Nanobody substitutions against a Sphingomonas ketosteroid isomerase-like protein

The target is a ketosteroid isomerase-like protein from Sphingomonas, or possibly one domain of it: MLKLIAFTSLLAATGSAAAAAPADEAAKAIATTLDKFNAGDVQAFIDAHTADAVITDEFAPYLWSGEGSVKRWLDDYAKDAAARKIENGRVLHGRQTQASSFGERAYVVLPTTYCMTEAGIPKAGEGHMTFVMTQAAGSWKIAGWTYSAPSPTAYTSKQGKCGKAK

The starting nanobody, numbered sequentially along its chain, is: EVQLVESGGGLVQAGGSLRLFCAASGFSLNYLMMAWLRQAPGKRREWVALIGLSGSKEYADSVKDRFTISRDNAKNTVSLQMNSLKPEDTAIYFCARISFNNKHLWGQGTQVTVSS

Modelled complex:
């Protein structure tokens, strides 16, 4: 049937090798967003998401969805950090291990190291973040993400991935 | 340049009320989590009230139903209404900007003394 051939040809044209691939552009947007988070730029972090982004994370309540979800996650993240005496939290990130796109969606996976001190003890958590991106008004926004890692463990190396302990 | 300044403390009789104010300068309170903490003589600093980015409010059990945190973004202030005050509420009260990366900004504090 001509539909399969025509559909395949049209989709191939959207992935031109002469321009940055859409999934690579989405991954760059993610990296920028994590850098803004690490810098404490709350406004830029919020603005990088859709209004109703879906977030799953390792601390209660584990799932944030619906309008205002990112603000509620930020509130709960800060509250969890205060209760556990977590300081200097930051997300180191590597190159994406998967990045693919379909239409106005992208799926991106990147390795992460969450670095922090907990009650004065330097800790690190190795993991991954998985992002679903959506393209709106010419820019990529985060429609959702999942943080996947075991609980952070103590370390004493000043030259580990997290750098010097403070 | 960037600072928080608390005001409104003083001496009050048990059962009375006070309203504390926290003025921010050099930055906007929009998109920030703000808190009130207190430190009684010889004790560690403890949290009292918190207002989140979503507008959610939380209180320590010891002050719940007696204290109310509020934010006025137009005036760039946070306030703490304290009712039915008890001698154990005697402390220096601090306003704080709570960073989600846990680098907090503190004010100088304002003394609240509740006499029996």
């Amino acid at each position: 049937m001509l539909k399969l051939i025509a559909f395949t040809s049209l989709l191939a044209a959207t992935g031109s090798a002469a321009a940055a691939a859409p999934a690579d552009e989405a991954a760059k947007a993610i990296a920028t967003t994590l850098d803004k988070f690490n810098a404490g730029d709350v406004q830029a972090f919020i603005d990088a998401h859709t209004a109703d982004a879906v977030i799953t994370d390792e601390f209660a309540p584990y799932l944030w969805s619906g309008e205002g979800s990112v603000k509620r996650w930020l509130d709960d993240y800060a509250k969890d950090a205060a209760a556990r005496k977590i300081e200097n939290g930051r997300v180191l990130h590597g190159r994406q291990t998967q990045a693919s796109s379909f239409g106005e969606r992208a799926y991106v996976v990147l390795p992460t190291t969450y670095c922090m001190t907990e009650a004065g003890i330097p800790k690190a958590g190795e993991g991954h973040m998985t992002f679903v991106m959506t393209q709106a008004a010419g820019s990529w926004k985060i429609a959702g993400w999942t943080y996947s890692a075991p609980s952070p463990t103590a370390y004493t190396s000043k030259q580990g991935k997290c750098g010097k302990a403070k | 340049e960037v600072q928080l300044v608390e005001s409104g403390g003083g001496l009050v009789q048990a059962g009375g009320s006070l309203r504390l104010f926290c003025a921010a300068s050099g930055f906007s309170l929009n998109y920030l989590m703000m808190a009130w903490l207190r430190q009684a003589p010889g004790k560690r600093r403890e949290w009292v009230a918190l207002i989140g980015l979503s507008g959610s409010k939380e209180y320590a059990d010891s002050v719940k139903d007696r204290f109310t945190i509020s934010r006025d973004n137009a005036k760039n202030t946070v306030s703490l209404q304290m009712n039915s005050l008890k001698p154990e509420d005697t402390a220096i009260y601090f306003c704080a900007r709570i960073s989600f990366n846990n680098k907090h900004l503190w004010g100088q504090g304002t003394q609240v003394t509740v006499s029996s």

Every structure and outcome described here is a computed prediction, with no binding measurements behind it.

Mutant 1. N102Q lengthens an amide side chain in the binder's CDR3, where N102 rests against E87 in a target loop. Predicted affinity is higher than for the starting design, and Q102 is carried forward. The glutamine itself only grazes target G40, but the contacts around it shift. Binder F100 gains a main-chain hydrogen bond with target G89 and leaves V42, binder Y31 trades target K71 for V42, and binder M33 reaches target K79. The benefit probably comes from this resettling, more than from anything the glutamine touches.

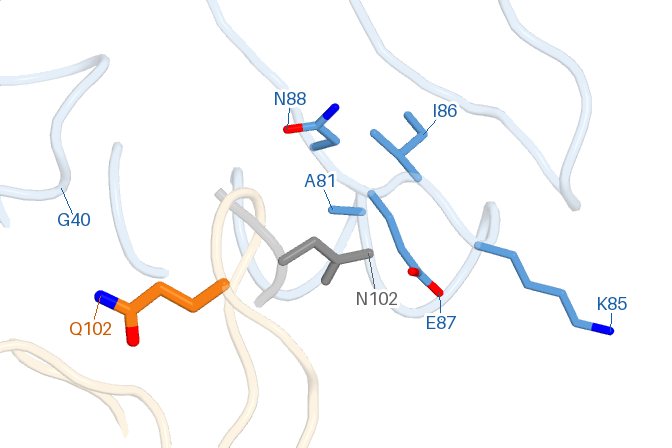
N102Q near target G40, E87 and N88, with the old side chain in gray, the new one in orange and target residues in blue. In every panel, a dashed line is a polar contact in that particular model; the text follows the consensus of the predictions, so the two can differ.

Mutant 2. Y31F is paired with G52R. In the binder's CDR1, Y31 lies across V42, Q43 and I46 of a target helix and hydrogen-bonds to Q43, while G52 in CDR2 just brushes D75 on another helix. The mutant is expected to be a far weaker binder than the best design so far. No reliable binding mode emerges, so there are no new contacts to examine. Phenylalanine lacks the tyrosine hydroxyl, and arginine may be too large for the space beside D75, but the two effects cannot be separated.

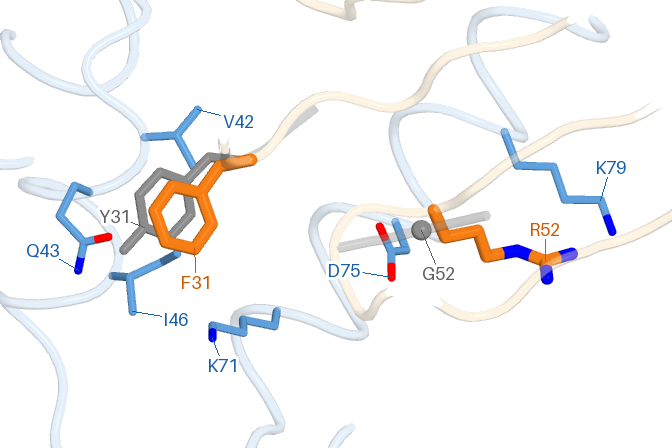
Y31F and G52R with target V42, Q43, I46, K71 and D75.

Mutant 3. N101T alters the CDR3 residue that hydrogen-bonds to the backbone of target F37. The substitution is predicted to be deleterious, and N101 stays. Threonine sits against target F37 and N38 without making that bond. Elsewhere, binder Y31 regains target K71, F100 reaches A78, and Q102 bonds to the backbone of A39. In this version of CDR3, the added contacts apparently do not repay the lost hydrogen bond.

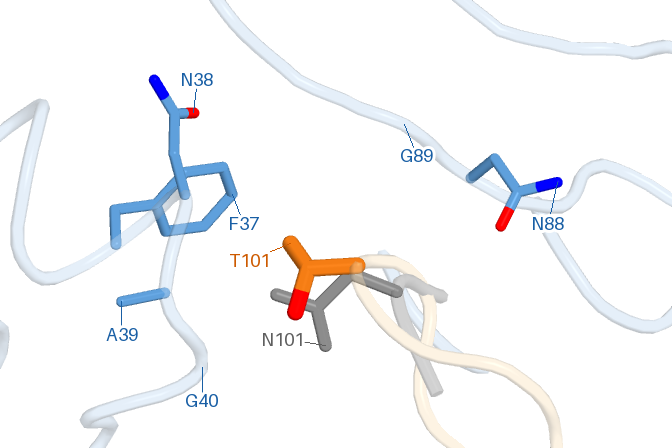
N101T beside target F37, N38, A39 and G89.

Mutant 4. S54K and N101Q change two of the binder's hydrogen-bonding residues. S54 in CDR2 holds target D75 through both backbone and side chain, and N101 bonds to the backbone of target F37. Predicted affinity is much lower, and the complex cannot be modelled with confidence. Lysine might seem a good partner for an aspartate, but it removes a short-range hydroxyl and brings a positive charge toward target K71 and R72. Glutamine may also overreach the asparagine's partner, and either substitution could be responsible.

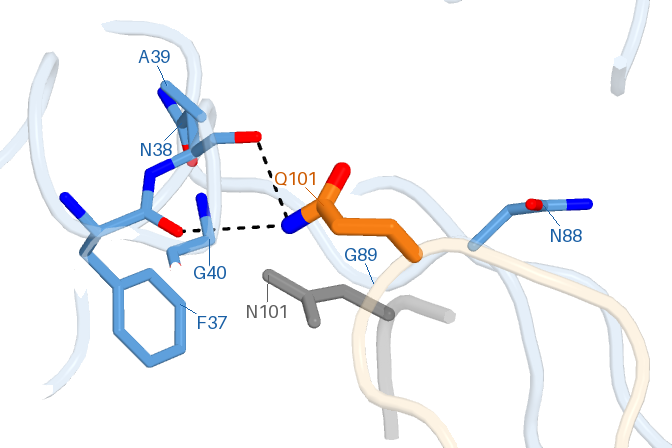
N101Q among target F37, N38, N88 and G89.

Mutant 5. G52K and S54K put two lysines into CDR2, replacing the glycine that skims target D75 and the serine that hydrogen-bonds to it. The pair is predicted to be strongly deleterious, again leaving no dependable pose. Target D75 has K71, R72 and K79 as neighbours, so this helix face is largely basic. Long, positive side chains plausibly suffer both crowding and repulsion here.

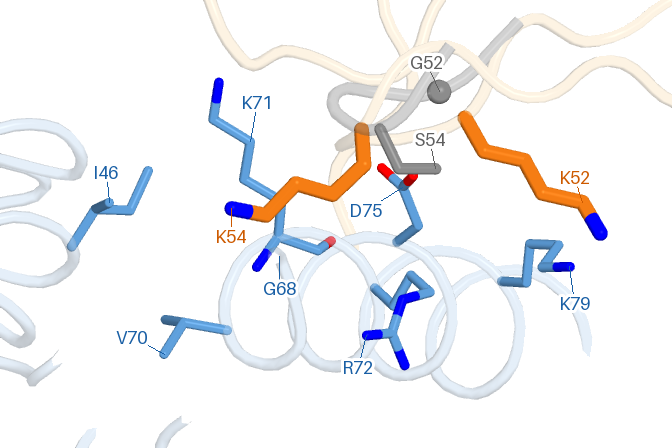
G52K and S54K laid onto the earlier design's pose, near target K71, R72, D75 and K79.

Mutant 6. S54T adds a methyl group to the serine bonded to target D75, and F100V shrinks a CDR3 side chain. F100 touches target F37, L74 and Y77, and its main chain bonds to those of N88 and G89. This mutant is expected to be a stronger binder and becomes the best design so far. T54 keeps the bonds to D75 and adds packing against it and K71. V100 retains only Y77 from the ring's packing partners but preserves the main-chain bonds. Binder N101 now bonds to the backbone of target G89, Q102 forms a main-chain bond with N88, and K103 meets E87. A smaller residue at 100 may let CDR3 lie closer along the target loop, although neither substitution is tested alone.

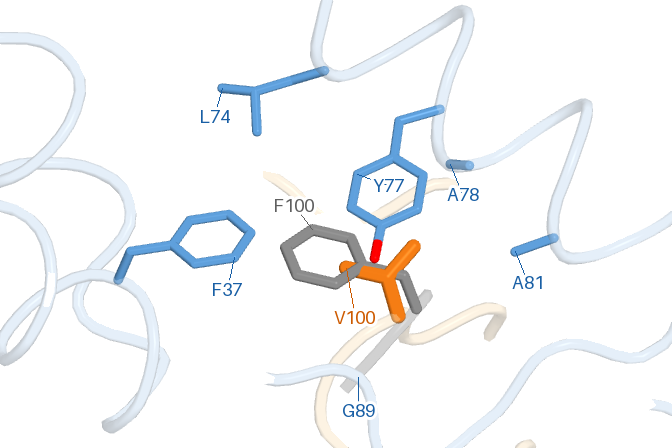
F100V with target F37, L74, Y77, A78 and G89.

Mutant 7. Y31A and L53S trim two large binder side chains. Y31 covers target V42, Q43 and I46 and bonds to Q43, while L53 in CDR2 leans on target K71 and L74 and bonds to D75 through its backbone. Predicted affinity is lower, so neither is kept. A31 reaches only V42. S53 adds a hydrogen bond to D75 but gives up K71 and L74. Binder T54 also stops packing against D75, while N101 picks up target F37. The extra polar bond seems a poor exchange for the nonpolar contact lost at the two positions.

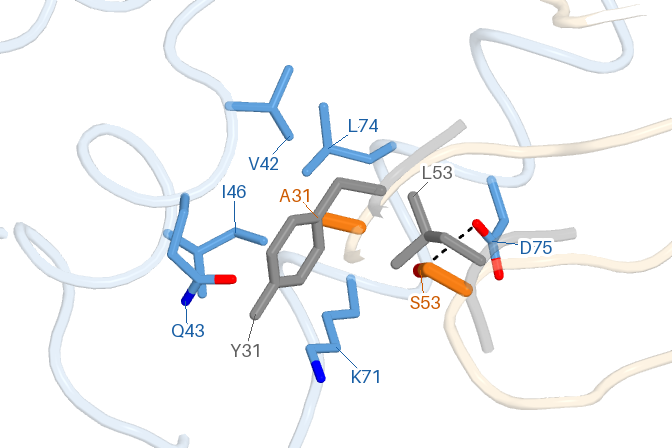
Y31A and L53S facing target V42, Q43, I46, K71, L74 and D75.

Mutant 8. Y31L replaces the tyrosine lying on target V42, Q43 and I46, and Q102G strips the side chain from a residue whose main chain bonds to target N88. A much weaker binder is expected. L31 makes only faint contact with V42 and Q43, and G102 with E87 and N88. Binder V100 and N101 lose their bonds to target G89, turning toward F37 and N38 respectively, and L53 leaves K71. Leucine probably cannot match the reach of a flat ring, and glycine may loosen CDR3, so both could contribute.

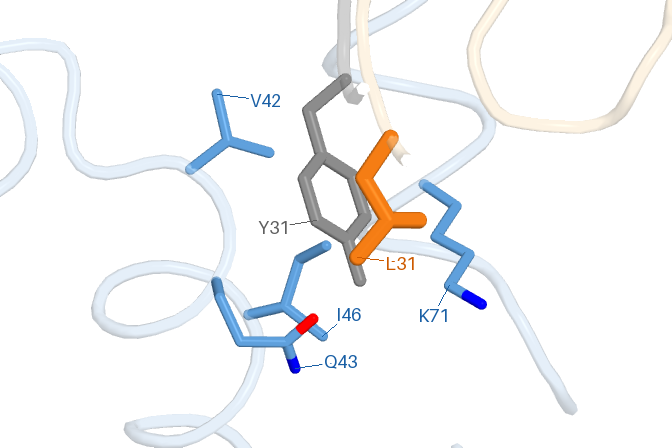
Y31L opposite target V42, Q43, I46 and K71.

Mutant 9. K57L changes a CDR2 residue with no lasting target contact, and N101T replaces the asparagine now bonded to the backbone of target G89. Together they are predicted to be strongly deleterious and are dropped. L57 also stays off the target. T101 rests on F37 without the bond to G89, binder K103 loses target E87, and V100 gains A81. As in mutant 3, threonine costs a hydrogen bond, but the contacts do not explain the size of the drop, and K57L may act indirectly.

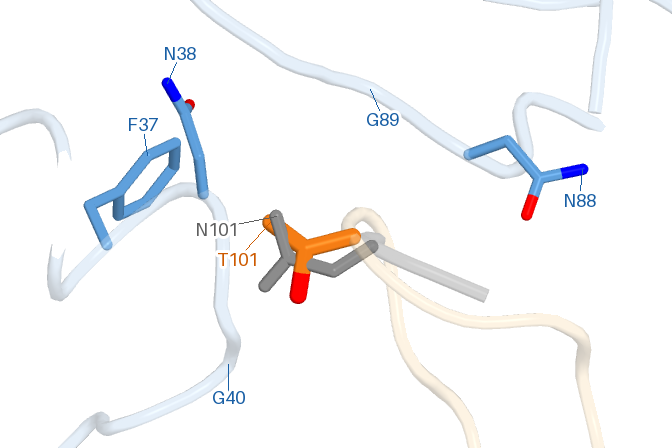
N101T next to target F37, N38, N88 and G89.

Mutant 10. L32A, L53I and N101T span the three CDRs. Binder L32 has no consistent target contact, L53 touches target K71 and L74 with a backbone bond to D75, and N101 bonds to the backbone of G89. Predicted affinity is higher, and all three substitutions are carried forward. A32 remains clear of the target, and I53 keeps the leucine's contacts. This time T101 hydrogen-bonds to the backbone of F37 while fitting against F37, N38 and G89. Binder Q102 swaps its main-chain bond with target N88 for a bond to the backbone of N38 and contact with A39, and V100 gains A81. Binder Y31 loses its bond to target Q43, and M33 leaves K79. The value of threonine at 101 seems to depend on its surroundings, and the gain cannot be assigned to any one substitution.

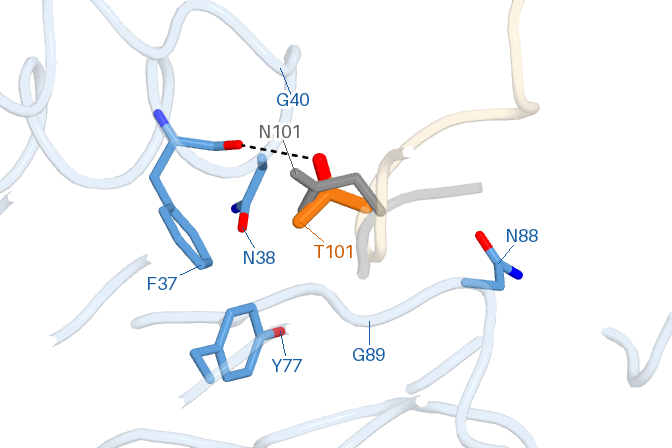
N101T among target F37, N38, Y77, N88 and G89.

Mutant 11. Y31G removes the binder side chain that spans target V42, Q43 and I46. Predicted affinity falls far below that of the best design so far. Glycine hardly reaches V42 and Q43, and binder V100 loses target A81. This single substitution isolates the tyrosine's importance. Since the bond to Q43 is already absent, the likely cost is the ring's packing against the helix, perhaps with added flexibility in CDR1.

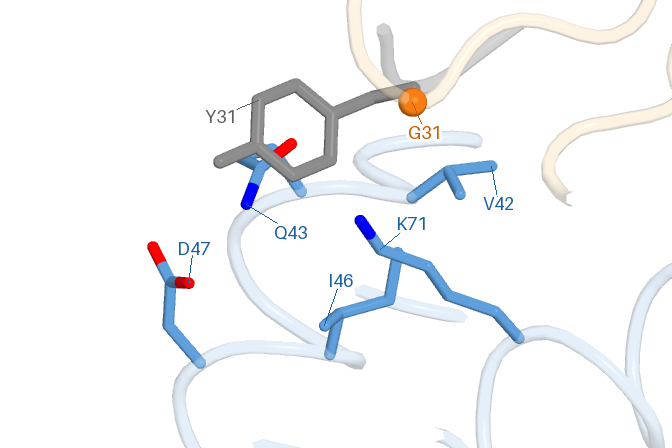
Y31G across from target V42, Q43 and I46.

Mutant 12. G52A and T54E both lie in CDR2. G52 lightly touches target D75, and T54 contacts K71, R72 and D75 while bonding to D75 through backbone and side chain. The pair is predicted to be neutral and is not adopted. A52 and binder I53 now press against D75. E54 keeps the backbone bond but loses the threonine's other contacts and sets its negative charge near the aspartate. Closer packing may offset that repulsion. The result suggests that position 52 has room for a methyl group and that the hydroxyl at 54 is not indispensable.

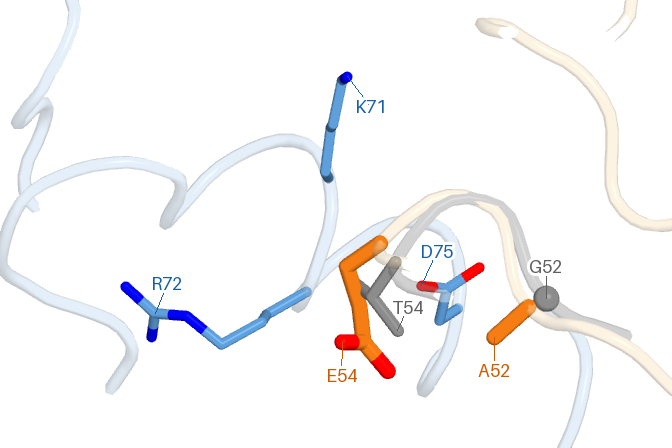
T54E and G52A beside target K71, R72 and D75.

Mutant 13. Y31F, G52H and I53P alter the binder's tyrosine on target V42, Q43 and I46, its glycine beside D75, and its isoleucine on K71 and L74, whose backbone bonds to D75. The mutant is expected to bind far more weakly, and no trustworthy complex is obtained. Proline has no backbone NH to donate, and histidine may crowd position 52. Y31F again comes with a bulky residue at 52, so its own effect remains unknown.

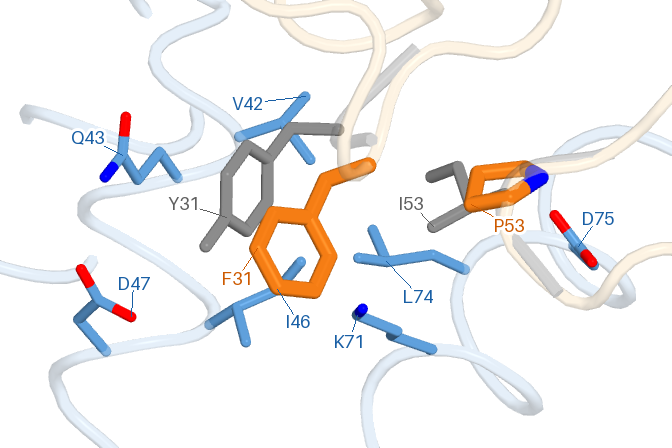
Y31F and I53P laid onto the earlier design's pose, with target V42, Q43, I46, K71, L74 and D75.

Mutant 14. M33L replaces a CDR1 methionine resting on target D75 and A78, and T54S restores serine where threonine touches K71, R72 and D75 and bonds to D75. The combination is predicted to be beneficial, making this the best design so far. L33 only grazes D75 and A78. S54 keeps the hydrogen bonds and the contacts with K71 and R72, while binder T101 loses its bond to the backbone of target F37. The contacts do not account for the gain, though less bulk around D75 might ease the fit.

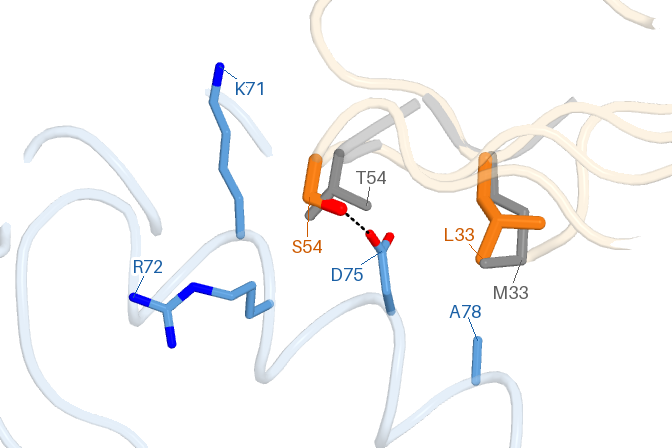
T54S and M33L near target K71, R72, D75 and A78.

Mutant 15. L33V, I53S and S54N all surround target D75. Binder L33 skims D75 and A78, I53 lies on K71 and L74, and S54 touches K71 and R72, with both CDR2 residues bonded to D75. Predicted affinity is much lower, with no convincing pose, and the substitutions are discarded. As in mutant 7, serine at 53 presumably sacrifices nonpolar contact, but the shorter valine or the larger asparagine may share the blame.

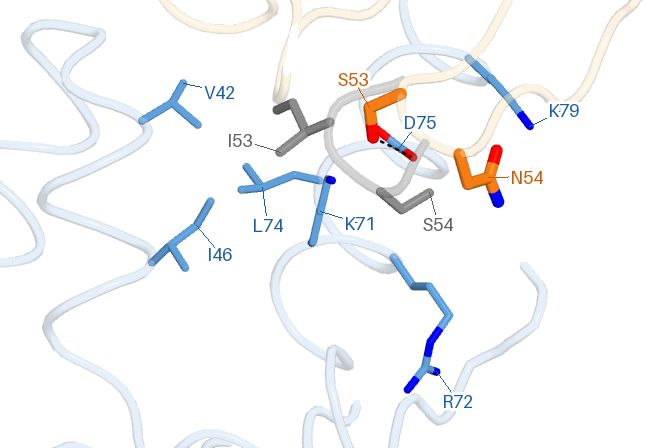
I53S and S54N with target K71, R72, L74, D75 and K79.

The best design overall is mutant 14, which differs from the start by L32A, M33L, L53I, F100V, N101T and N102Q. Its predicted affinity is far higher than the starting design's, and its interface is modelled with confidence: EVQLVESGGGLVQAGGSLRLFCAASGFSLNYALMAWLRQAPGKRREWVALIGISGSKEYADSVKDRFTISRDNAKNTVSLQMNSLKPEDTAIYFCARISVTQKHLWGQGTQVTVSS

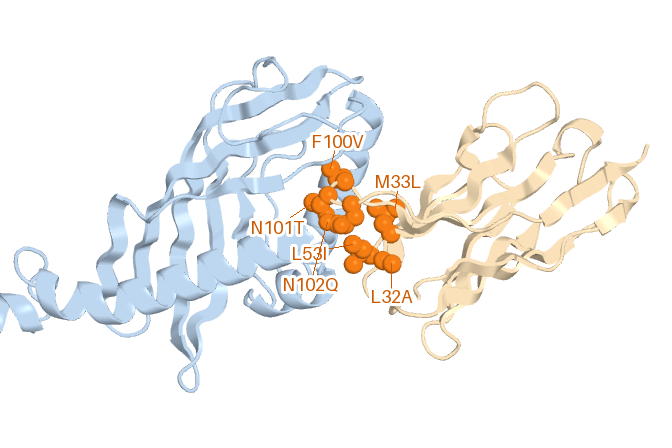
The whole final complex, with the target in pale blue, the binder in pale orange and the side chains that differ from the start as orange spheres.

Against this target, the predictions favor a tyrosine at binder position 31 to cover target V42, Q43 and I46. In CDR2 they favor a branched nonpolar residue at 53 against target K71 and L74, a small hydroxyl side chain at 54, and backbone bonds from both to D75. Binder E58 forms a salt bridge with target K79 in both the starting and final models, although it is never varied.

In CDR3, the favored arrangement has a compact valine at 100 against target Y77, A78 and A81, with its main chain bonded to N88 and G89. Glutamine at 102 bonds to the backbone of target N38 and touches A39 and G40. Threonine at 101 rests on target F37, but it is favored only alongside L32A and L53I.

The predictions argue against small or aliphatic replacements for Y31, anything much larger than alanine at 52, serine or proline at 53, lysine at 54, and glycine at 102. Apart from Y31G, these warnings come from combined substitutions and are correspondingly less certain.